# A Helical Minibinder on a RatA Family Toxin: A Study in Substitutions

The target was a type II toxin-antitoxin system RatA family toxin from a Gammaproteobacteria bacterium, and the binder was a helical minibinder of 90 residues. In both chains, residues are numbered in sequence from the first one shown.

Target sequence: MNVVRSALLPYSASDMYRVVADIESYPQFIKFCTGADIISRDGDITVAKVHIEYSKLNIQFTTRNQNFPGRLIKMEKVDGPFIVLQGEWRFDALTDSACKVSVEMNFDFDNNVANTVLGPVFKKTIAMQLQAFQNRAEQLYAGQGSEAENA

Starting design: MSPAERAALEARIESLMIQIIDSFLRLMNSGMSNKDLYRLLMSVKAYMAGEASRGDRAFIAKMQRERPDVAAEMFYLVRLMEAFEEAVAQ

A model of the two together, with the target as the first chain:
């Protein structure tokens, strides 16, 4: 199953990259995400475990992310309930304060019933992530232009 | 669509996602084999779409006799999946 989404956002590519790369903050703002832990960081590589909870269904998976600051995050599954989980987040600068954020993900579960039933749900969940990152950026950065007083 | 209508739609989508997951878990915990669950799922989907073969109808009838609880839950699940797809398309 394949998911492709993009958005034009009034935030720099660097800022949006930082929002997406801050995996430990995901439980604060990503729907259904109840845990996110960095297992290791070594150069460009981050290994992270993510916990998703849909009601009583608990999904944990570990990803290996190759990071290209301000431009790209490539991810692949290390473990979890997927035969395939891989994709990327791309950050294309339009100006110093605007970018295009794109996601492409490919996934298949290890079970054909799960693929048929949960596939569309997970596809929607990935699409919701892009909106969640947009909302997070607004939360973090929307007040910057009004801080002439810098108290 | 107004901001309130959009919020209501998103809440409905999230509710459908949870209901789909709960129904899925009940089916996976039913004691049925994955092979039989998948066959029933695909037969019920075809039936709901007006595309069921004779074999699909025969298998549904068999499951309605032998495991009426599983058959009923599968019809419920497929209805939820259809409602979800429709809501997402809005």
């Amino acid at each position: 199953m394949n998911v492709v989404r993009s958005a034009l956002l009034p935030y720099s590519a660097s800022d949006m990259y930082r929002v997406v790369a801050d995996i430990e903050s995901y439980p604060q703002f990503i729907k259904f995400c109840t845990g996110a832990d960095i297992i290791s960081r070594d150069g460009d590589i981050t290994v992270a475990k993510v916990h998703i909870e849909y009601s009583k269904l608990n999904i944990q998976f570990t990803t290996r992310n190759q990071n290209f600051p301000g431009r790209l995050i490539k991810m692949e599954k290390v473990d979890g309930p997927f035969i395939v989980l891989q994709g990327e987040w791309r950050f294309d600068a339009l100006t110093d304060s605007a970018c295009k954020v794109s996601v492409e993900m490919n996934f298949d579960f290890d079970n054909n019933v799960a693929n048929t039933v949960l596939g569309p749900v997970f596809k929607k969940t990935i699409a919701m992530q892009l909106q969640a990152f947009q909302n997070r950026a607004e939360q973090l950065y929307a007040g910057q232009g009004s801080e002439a007083e810098n108290a | 669509m107004s901001p309130a209508e959009r919020a209501a739609l998103e809440a409905r989508i999230e509710s459908l996602m949870i209901q789909i997951i709960d129904s899925f878990l009940r089916l996976m915990n039913s004691g049925m084999s994955n092979k039989d669950l998948y066959r029933l799922l695909m037969s019920v989907k075809a039936y709901m779409a007006g595309e069921a073969s004779r074999g699909d109808r025969a298998f549904i009838a068999k499951m309605q006799r032998e495991r009426p609880d599983v058959a009923a839950e599968m019809f419920y699940l497929v209805r939820l999946m259809e409602a979800f797809e429709e809501a997402v398309a809005q």

The starting design laid three of its helices against the toxin. Helix 1 supplied most of the contacts. Its Met17 sat among the target's Phe32, Val121, Lys124 and Met128, while Phe24 nestled against the target's Val113, Ala114, Val117 and Leu118. Between them, Ile18 and Ile21 met the target's Tyr54, and Asp22 hydrogen-bonded to the target's Ser55. Helix 2 brought Tyr38, Leu41 and Lys45 to the stretch from Asn112 to Val117, with Asn34 hydrogen-bonding to the target's Asn111 and Asn112. Helix 4 added Leu77, Met81 and Phe84, the last against the target's Pro120, Val121 and Lys124. The site was thus a greasy groove bordered by lysines and polar loops.

The structures here, and every statement about binding, came from computation; nothing was measured in a laboratory. Each round tried one or two substitutions on the parent, meaning the best design up to that point.

## Round 1: Met28→Asp

Met28, toward the end of helix 1, packed against the target's Val113. The substitution replaced this long, nonpolar side chain with a short, negatively charged one.

Owing to Met28→Asp, the complex was predicted to strengthen, by a plain margin, and Asp28 was carried forward. The new residue made no steady contact with the target. Nearby, the binder's Asn34 exchanged its hydrogen bond to Asn112 for packing against Asn111, and Val88 came to rest on Lys124. These contacts do not account for the gain.

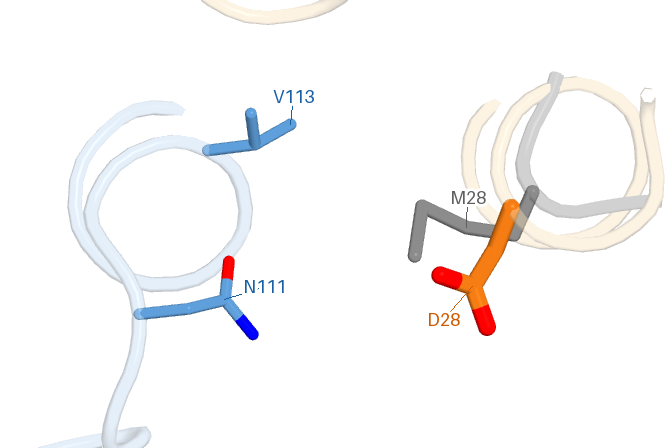
Met28→Asp beside the target's Asn111 and Val113, with the old side chain in gray, the new one in orange and the target's residues in blue. Throughout, dashed lines are the polar contacts of just the one model drawn; some don't hold up in repeat predictions, and the text doesn't count them.

## Round 2: Tyr38→Thr and Met81→Tyr

Tyr38 on helix 2 lay against the target's Asn112 and Val113. Met81 on helix 4 packed on the target's Thr116 and Val117. One substitution removed an aromatic ring, and the other introduced one.

According to the structural model, Tyr38→Thr with Met81→Tyr decreased binding to the target, and the parent was kept. Thr38 held on to Asn112 but lost Val113; Tyr81 kept Val117, gave up Thr116 and reached Pro120. The binder's Phe24 also lost its contact with Val117. The bulkier, more polar Tyr81 may have disturbed the packing, but the pair cannot be separated.

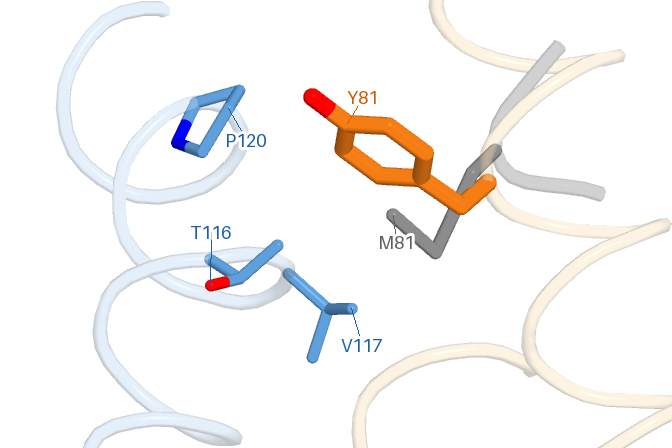
Met81→Tyr, shown with the target's Thr116, Val117 and Pro120.

## Round 3: Ile20→Met

Ile20, in the middle of helix 1, packed on the target's Val121. Methionine is also nonpolar, but longer, unbranched and more flexible.

The interaction between the target and the Ile20→Met variant was predicted to be essentially unaffected, so the parent stood. Met20 still packed on Val121. Around it, Asn34 regained a hydrogen bond to Asn112, while Leu41, Lys45 and Phe84 each lost one contact. One nonpolar side chain probably served about as well as the other against a valine.

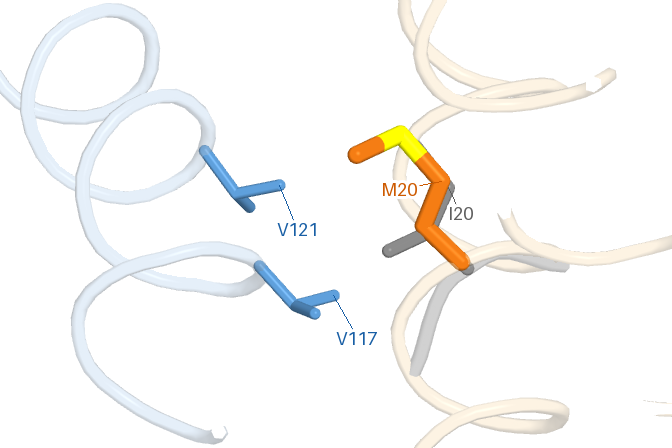
Ile20→Met near the target's Val117 and Val121.

## Round 4: Ile21→Leu

Ile21, the next residue along helix 1, packed on the target's Tyr54. Leucine has the same atoms in a different branching pattern.

Under Ile21→Leu, modelled affinity for the target held about steady, and the parent was unchanged. Leu21 kept Tyr54 and added a contact with Leu118. With size and polarity so nearly matched, a small effect is unsurprising.

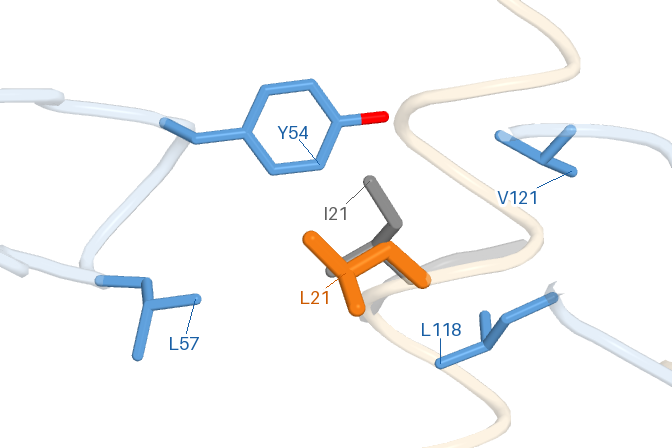
Ile21→Leu among the target's Tyr54, Leu57, Leu118 and Val121.

## Round 5: Phe24→Trp and Tyr38→Ala

Phe24 filled the space formed by the target's Val113, Ala114, Val117 and Leu118. Tyr38 again covered the target's Asn112 and Val113. Here the first position received a larger aromatic group, and the second was cut back to a methyl.

Phe24→Trp with Tyr38→Ala, within the binding region of the binder, had a roughly neutral predicted influence on binding, and neither was carried forward. Trp24 exchanged Val113 for the target's Phe82 and kept its other three contacts. Ala38 made only a marginal contact with Val113. The wide aromatic surface of tryptophan may have compensated for what was lost at position 38, though the joint result cannot prove it.

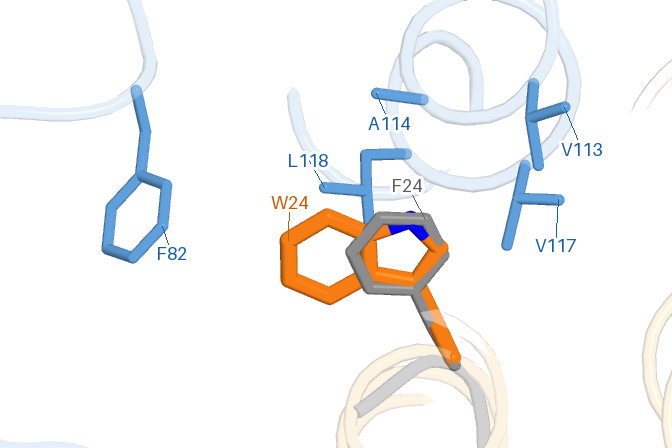
Phe24→Trp against the target's Phe82, Val113, Ala114, Val117 and Leu118.

## Round 6: Glu10→Ile

In the parent, Glu10, near the start of helix 1, formed a salt bridge with the target's Lys124. Isoleucine cannot form one.

The Glu10→Ile variant's predicted affinity for the target was maintained, near enough, and Glu10 stayed in the parent. Ile10 had no steady contact with the toxin at all. The salt bridge was therefore probably worth little in this setting.

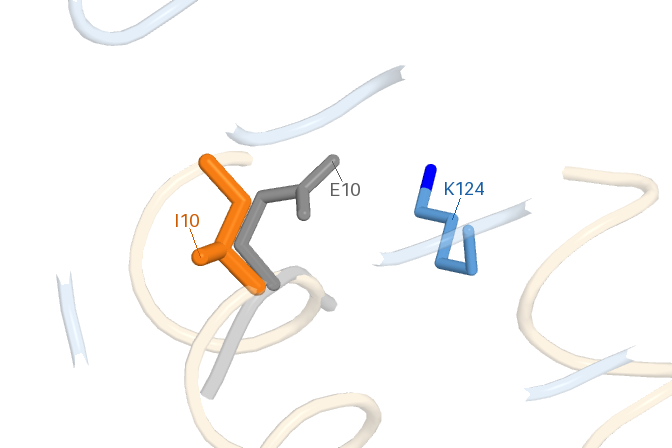
Glu10→Ile and the target's Lys124.

## Round 7: Asp22→Thr and Phe24→Leu

Asp22 hydrogen-bonded to the target's Ser55, and Phe24 packed on the target's Val113, Ala114, Val117 and Leu118. The substitutions took a charge from the first position and an aromatic ring from the second.

Owing to Asp22→Thr and Phe24→Leu together, the complex was predicted to weaken, and the parent was retained. Thr22 lost the hydrogen bond and only grazed Leu57. Leu24 kept three of its contacts but not Val113. Ile18 and Leu25 each gained a contact, while Ile21, Lys45 and Met81 each lost one. A lost polar contact and a smaller nonpolar side chain could each have contributed; this round does not say which mattered more.

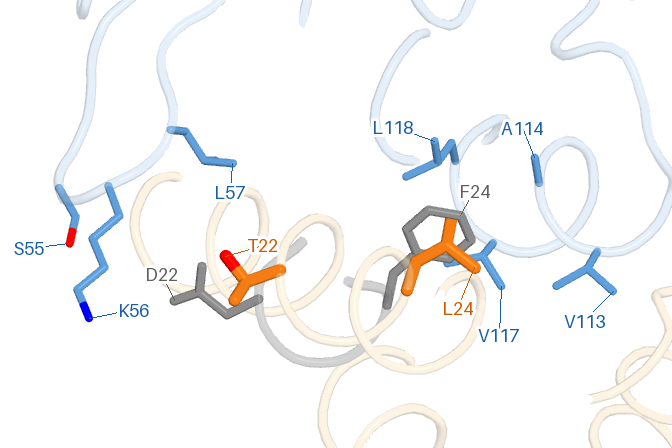
Asp22→Thr and Phe24→Leu, with the target's Ser55, Lys56, Leu57, Val113, Ala114, Val117 and Leu118.

## Round 8: Ile18→Arg and Ile21→Gly

In the parent, Ile18 packed on the target's Phe32 and Ile21 on the target's Tyr54. One substitution brought in a long, positively charged side chain, and the other removed the side chain altogether.

According to the structural model, Ile18→Arg with Ile21→Gly increased binding to the target, a plain improvement, and both joined Asp28 in the parent. Arg18 lay on Phe32 and Ser55, despite sitting close to the like-charged Lys31. Gly21 barely met Tyr54 and Leu57. Meanwhile, the binder's Glu14 and Met17 both gained Phe32, and Met17 also gained Tyr54. Emptying position 21 may have given these neighbors room to settle closer.

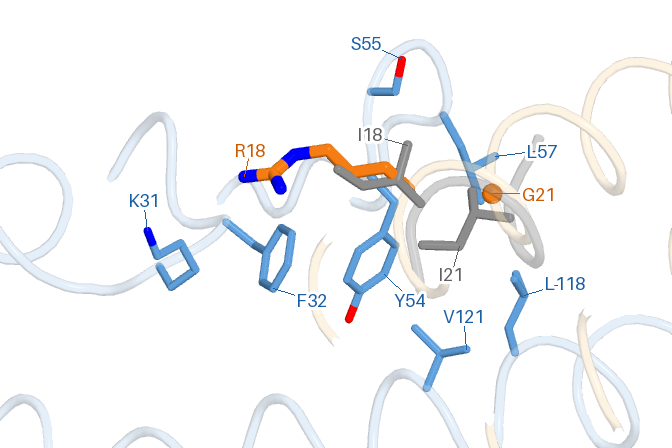
Ile18→Arg and Ile21→Gly, with the target's Lys31, Phe32, Tyr54, Ser55, Leu57, Leu118 and Val121.

## Round 9: Glu14→Ile

Glu14, one helical turn before Arg18, packed on the target's Lys31, Phe32 and Met128 and formed a salt bridge with Lys31. The substitution exchanged its charge for a branched nonpolar group.

The interaction between the target and the Glu14→Ile variant was predicted to be much the same, and the parent kept Glu14. Ile14 touched the same three residues without the salt bridge. Nonpolar packing on Phe32 and Met128 may have offset the lost charge pairing.

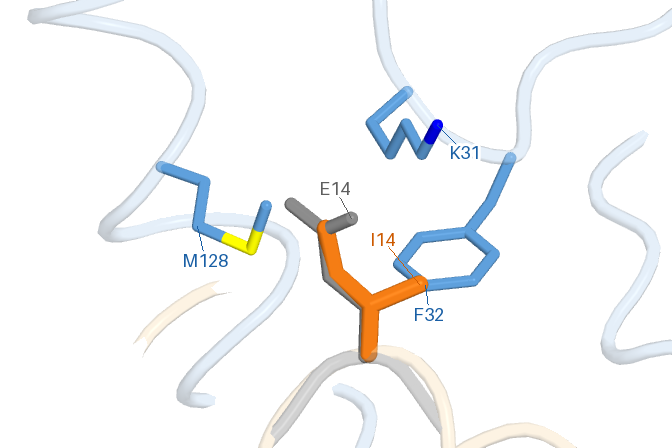
Glu14→Ile beside the target's Lys31, Phe32 and Met128.

## Round 10: Gly21→Val

Gly21 made only faint contact with the target's Tyr54 and Leu57. Valine restored a compact, branched side chain there.

Under Gly21→Val, predicted affinity for the target went down, and glycine remained in the parent. Val21 did pack on both Tyr54 and Leu57, but the binder's Glu14 lost Phe32 and its Phe24 lost Leu57. The added bulk probably cost more in neighboring contacts than it earned itself.

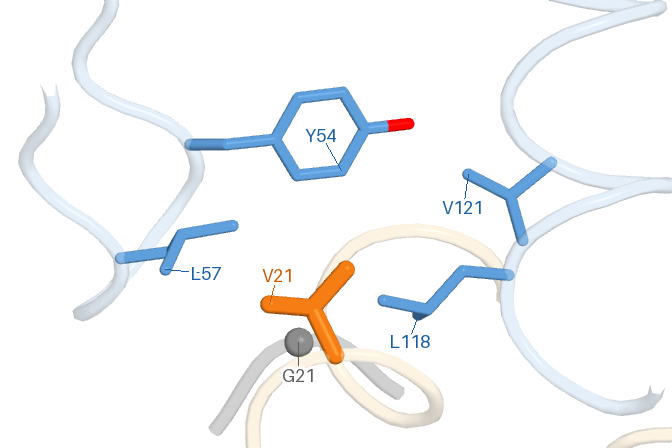
Gly21→Val near the target's Tyr54, Leu57, Leu118 and Val121.

## Round 11: Val88→Asp

Val88, close to the end of the chain, had only a weak contact with the target's Lys124. Aspartate offered this lysine an opposite charge.

Val88→Asp, at the edge of the binding region of the binder, had a broadly neutral predicted influence on binding to the target, and the parent did not change. Asp88 packed on Lys124 and formed a salt bridge with it. The charges were well matched, yet the new pairing seemingly added little overall.

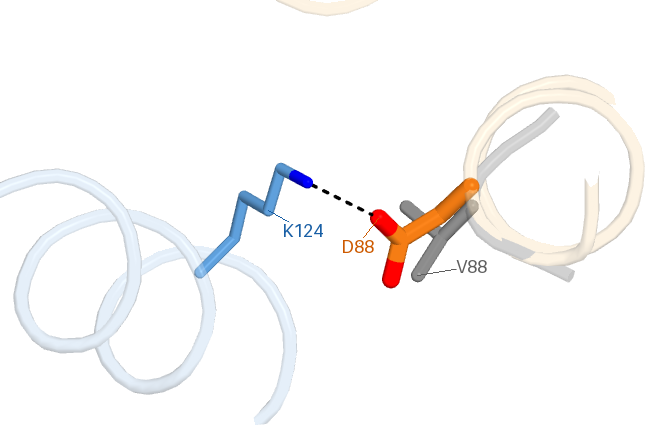
Val88→Asp facing the target's Lys124.

## Round 12: Gly21→Leu

Position 21 was revisited, with the parent's glycine still only brushing the target's Tyr54 and Leu57. Leucine was a larger nonpolar replacement than valine.

The Gly21→Leu variant's predicted affinity for the target decreased, and Gly21 was retained. Leu21 packed on Tyr54, and Arg18 gained a contact there too. In return, Glu14 lost Phe32, and Met17 lost both Phe32 and Tyr54. As with valine, the side chain probably crowded its neighbors.

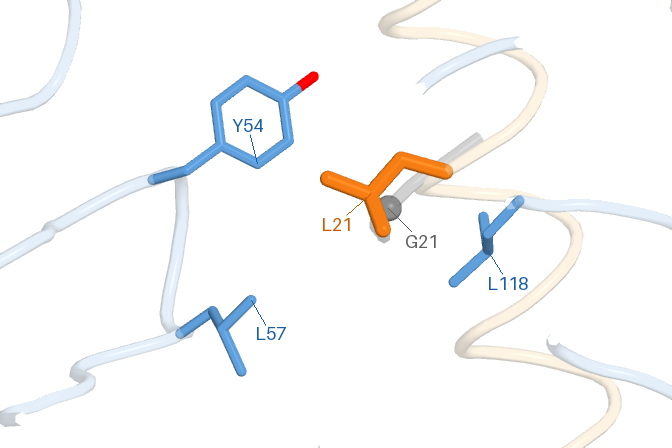
Gly21→Leu with the target's Tyr54, Leu57 and Leu118.

## Round 13: Lys45→Glu and Phe84→Tyr

Lys45 on helix 2 packed on the target's Thr116. Phe84 on helix 4 covered the target's Pro120, Val121 and Lys124. The first substitution reversed a charge; the second added a hydroxyl to an aromatic ring.

Owing to Lys45→Glu and Phe84→Tyr, the complex was predicted to weaken severely, and the parent was kept. The model could no longer place the binder on the toxin with any assurance, so no new contacts can be described. A polar hydroxyl in a largely nonpolar patch is one possible cause and the reversed charge another; the round does not distinguish them.

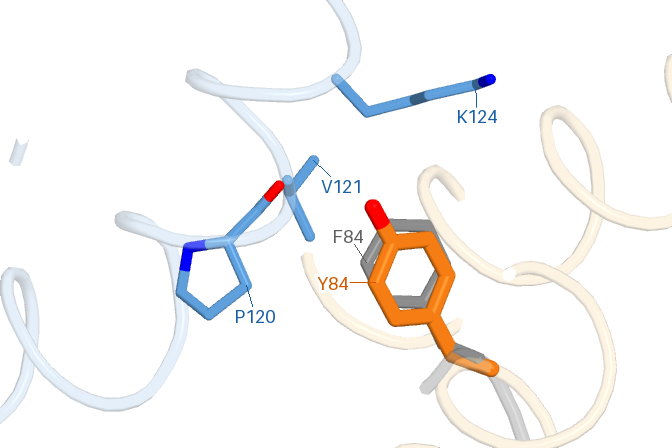
Phe84→Tyr laid onto the earlier design's pose, with the target's Pro120, Val121 and Lys124.

## Round 14: Asp28→Met and Ala89→Ser

Neither Asp28 nor Ala89, near the end of the chain, had a steady contact with the target. The first substitution brought back the starting design's methionine, and the second added a small hydroxyl group.

According to the structural model, Asp28→Met with Ala89→Ser left binding to the target about where it was, and the parent kept Asp28 and Ala89. Met28 again packed on Val113, while Ser89 touched nothing steadily. The recovered nonpolar contact apparently brought no clear advantage in this later parent.

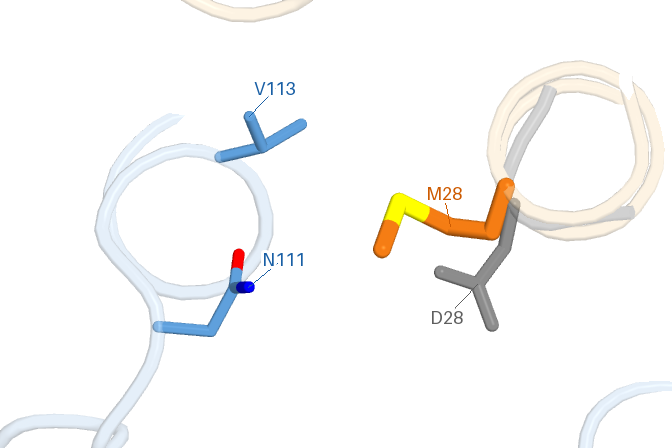
Asp28→Met beside the target's Asn111 and Val113.

## Round 15: Arg18→Glu and Tyr38→Glu

Arg18 packed on the target's Phe32 and Ser55, near Lys31, while Tyr38 lay on the target's Asn112 and Val113. Both positions received a negative charge.

The interaction between the target and the Arg18→Glu, Tyr38→Glu variant was, by prediction, little affected, and the parent stood. Glu18 kept Phe32 and Ser55. Glu38 lost Val113 but formed a hydrogen bond to Asn112, and the binder's Met42 gained Thr116. The polar contact at position 38 may have made up for the missing ring.

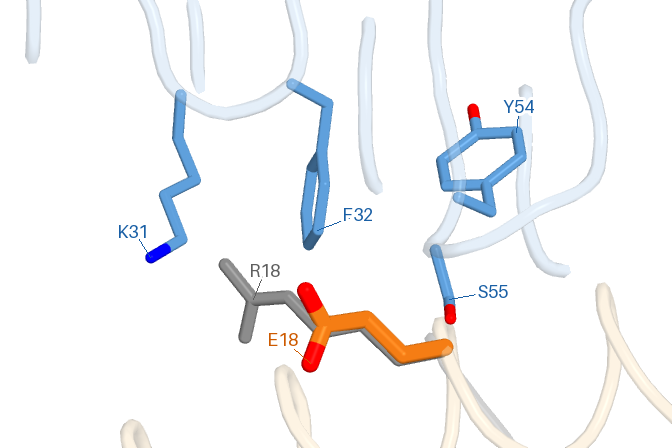
Arg18→Glu near the target's Lys31, Phe32, Tyr54 and Ser55.

## Round 16: Lys45→Tyr and Leu77→Met

Lys45 packed on the target's Thr116, and Leu77 on helix 4 packed on the target's Val117. Tyrosine replaced the flexible charged chain, and methionine the branched nonpolar one.

Under Lys45→Tyr and Leu77→Met, modelled affinity for the target held approximately steady, and neither was adopted. Tyr45 had no steady contact with the toxin, whereas Met77 remained on Val117. The nonpolar character preserved at position 77 fits the small effect.

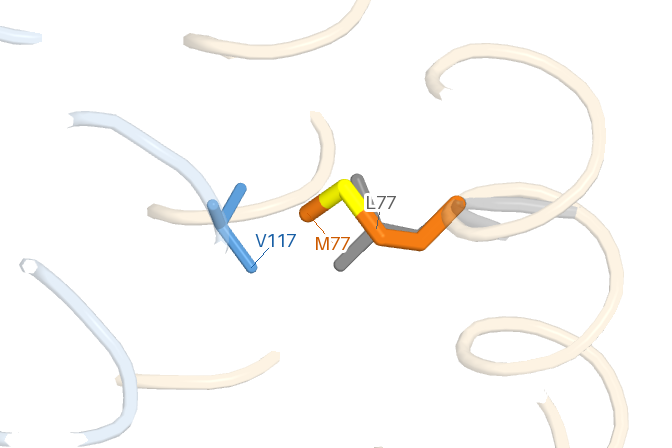
Leu77→Met against the target's Val117.

## Round 17: Arg18→Tyr

Arg18 still packed on the target's Phe32 and Ser55, close to Lys31. Tyrosine replaced its positive charge with an aromatic ring.

Arg18→Tyr, within the binding region of the binder, had a nearly neutral predicted influence on binding to the target, and Arg18 was kept. Tyr18 touched Lys31, Phe32, Tyr54 and Ser55, while the binder's Asp22 lost its packing on Lys56. The broader contact of the ring may have been balanced by that loss.

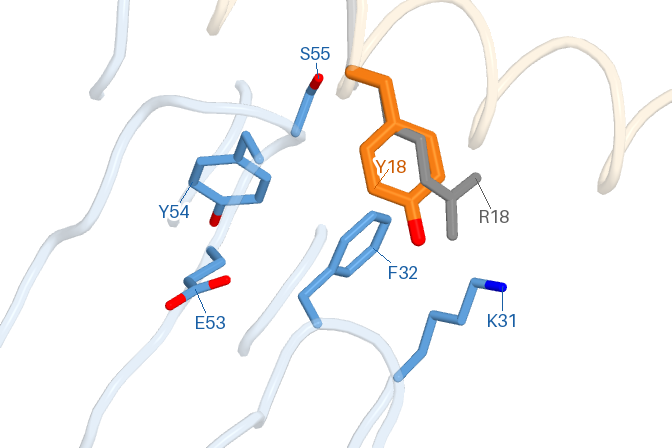
Arg18→Tyr among the target's Lys31, Phe32, Glu53, Tyr54 and Ser55.

## The Final Design

The best design was the parent that emerged from round 8, carrying Ile18→Arg, Ile21→Gly and Met28→Asp. Its predicted binding was far better than that of the starting design, and its modelled interface was confident.

Final design: MSPAERAALEARIESLMRQIGDSFLRLDNSGMSNKDLYRLLMSVKAYMAGEASRGDRAFIAKMQRERPDVAAEMFYLVRLMEAFEEAVAQ

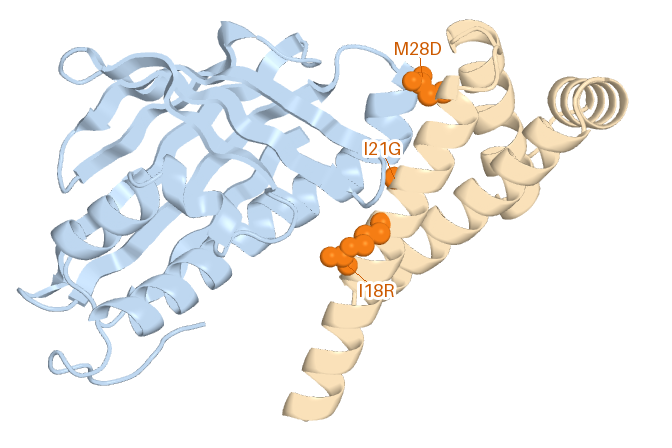
The whole final complex, with the target in pale blue, the binder in pale orange and the side chains that differ from the start as orange spheres.

## What This Target Wants from a Binder

The predictions favor a nonpolar core with carefully fitted neighbors. Position 21 gave the clearest lesson: with Arg18 present, glycine was preferred to both valine and leucine, even though each of those made more contact of its own. A residue can cost its neighbors more than it contributes. Position 18 was more permissive, since arginine and tyrosine performed alike, as did glutamate when paired with a change at position 38.

At position 24, the predictions favor a large aromatic side chain against the target's Val113 to Leu118 stretch. Tryptophan was tolerated alongside Ala38, while leucine appeared only in a weakened pair with Thr22. Keeping Asp22 is prudent for the same reason; in the final model it hydrogen-bonded to Ser55 and to the backbone of Lys56. Phe84 also merits keeping over the target's Pro120, Val121 and Lys124, and Glu45 with Tyr84 is a combination to avoid, though the culprit is unknown. Met81 suits its place, with similar doubt about Tyr81.

Positions 20 and 77 call for nonpolar side chains, and their exact shape seemed to matter little. Met17 and Leu41 made extensive contacts but were never varied, so their importance is only suggested. Position 38 accepted alanine or glutamate in some combinations.

Charge pairing with the target's lysines looked optional: losing it at positions 10 and 14, or adding it at position 88, changed little. Asp28 helped at first, but restoring methionine together with Ser89 later made little difference, so its value may depend on its surroundings. Overall, the predictions favor protecting the nonpolar core and leaving room at position 21 before adding charges at the rim.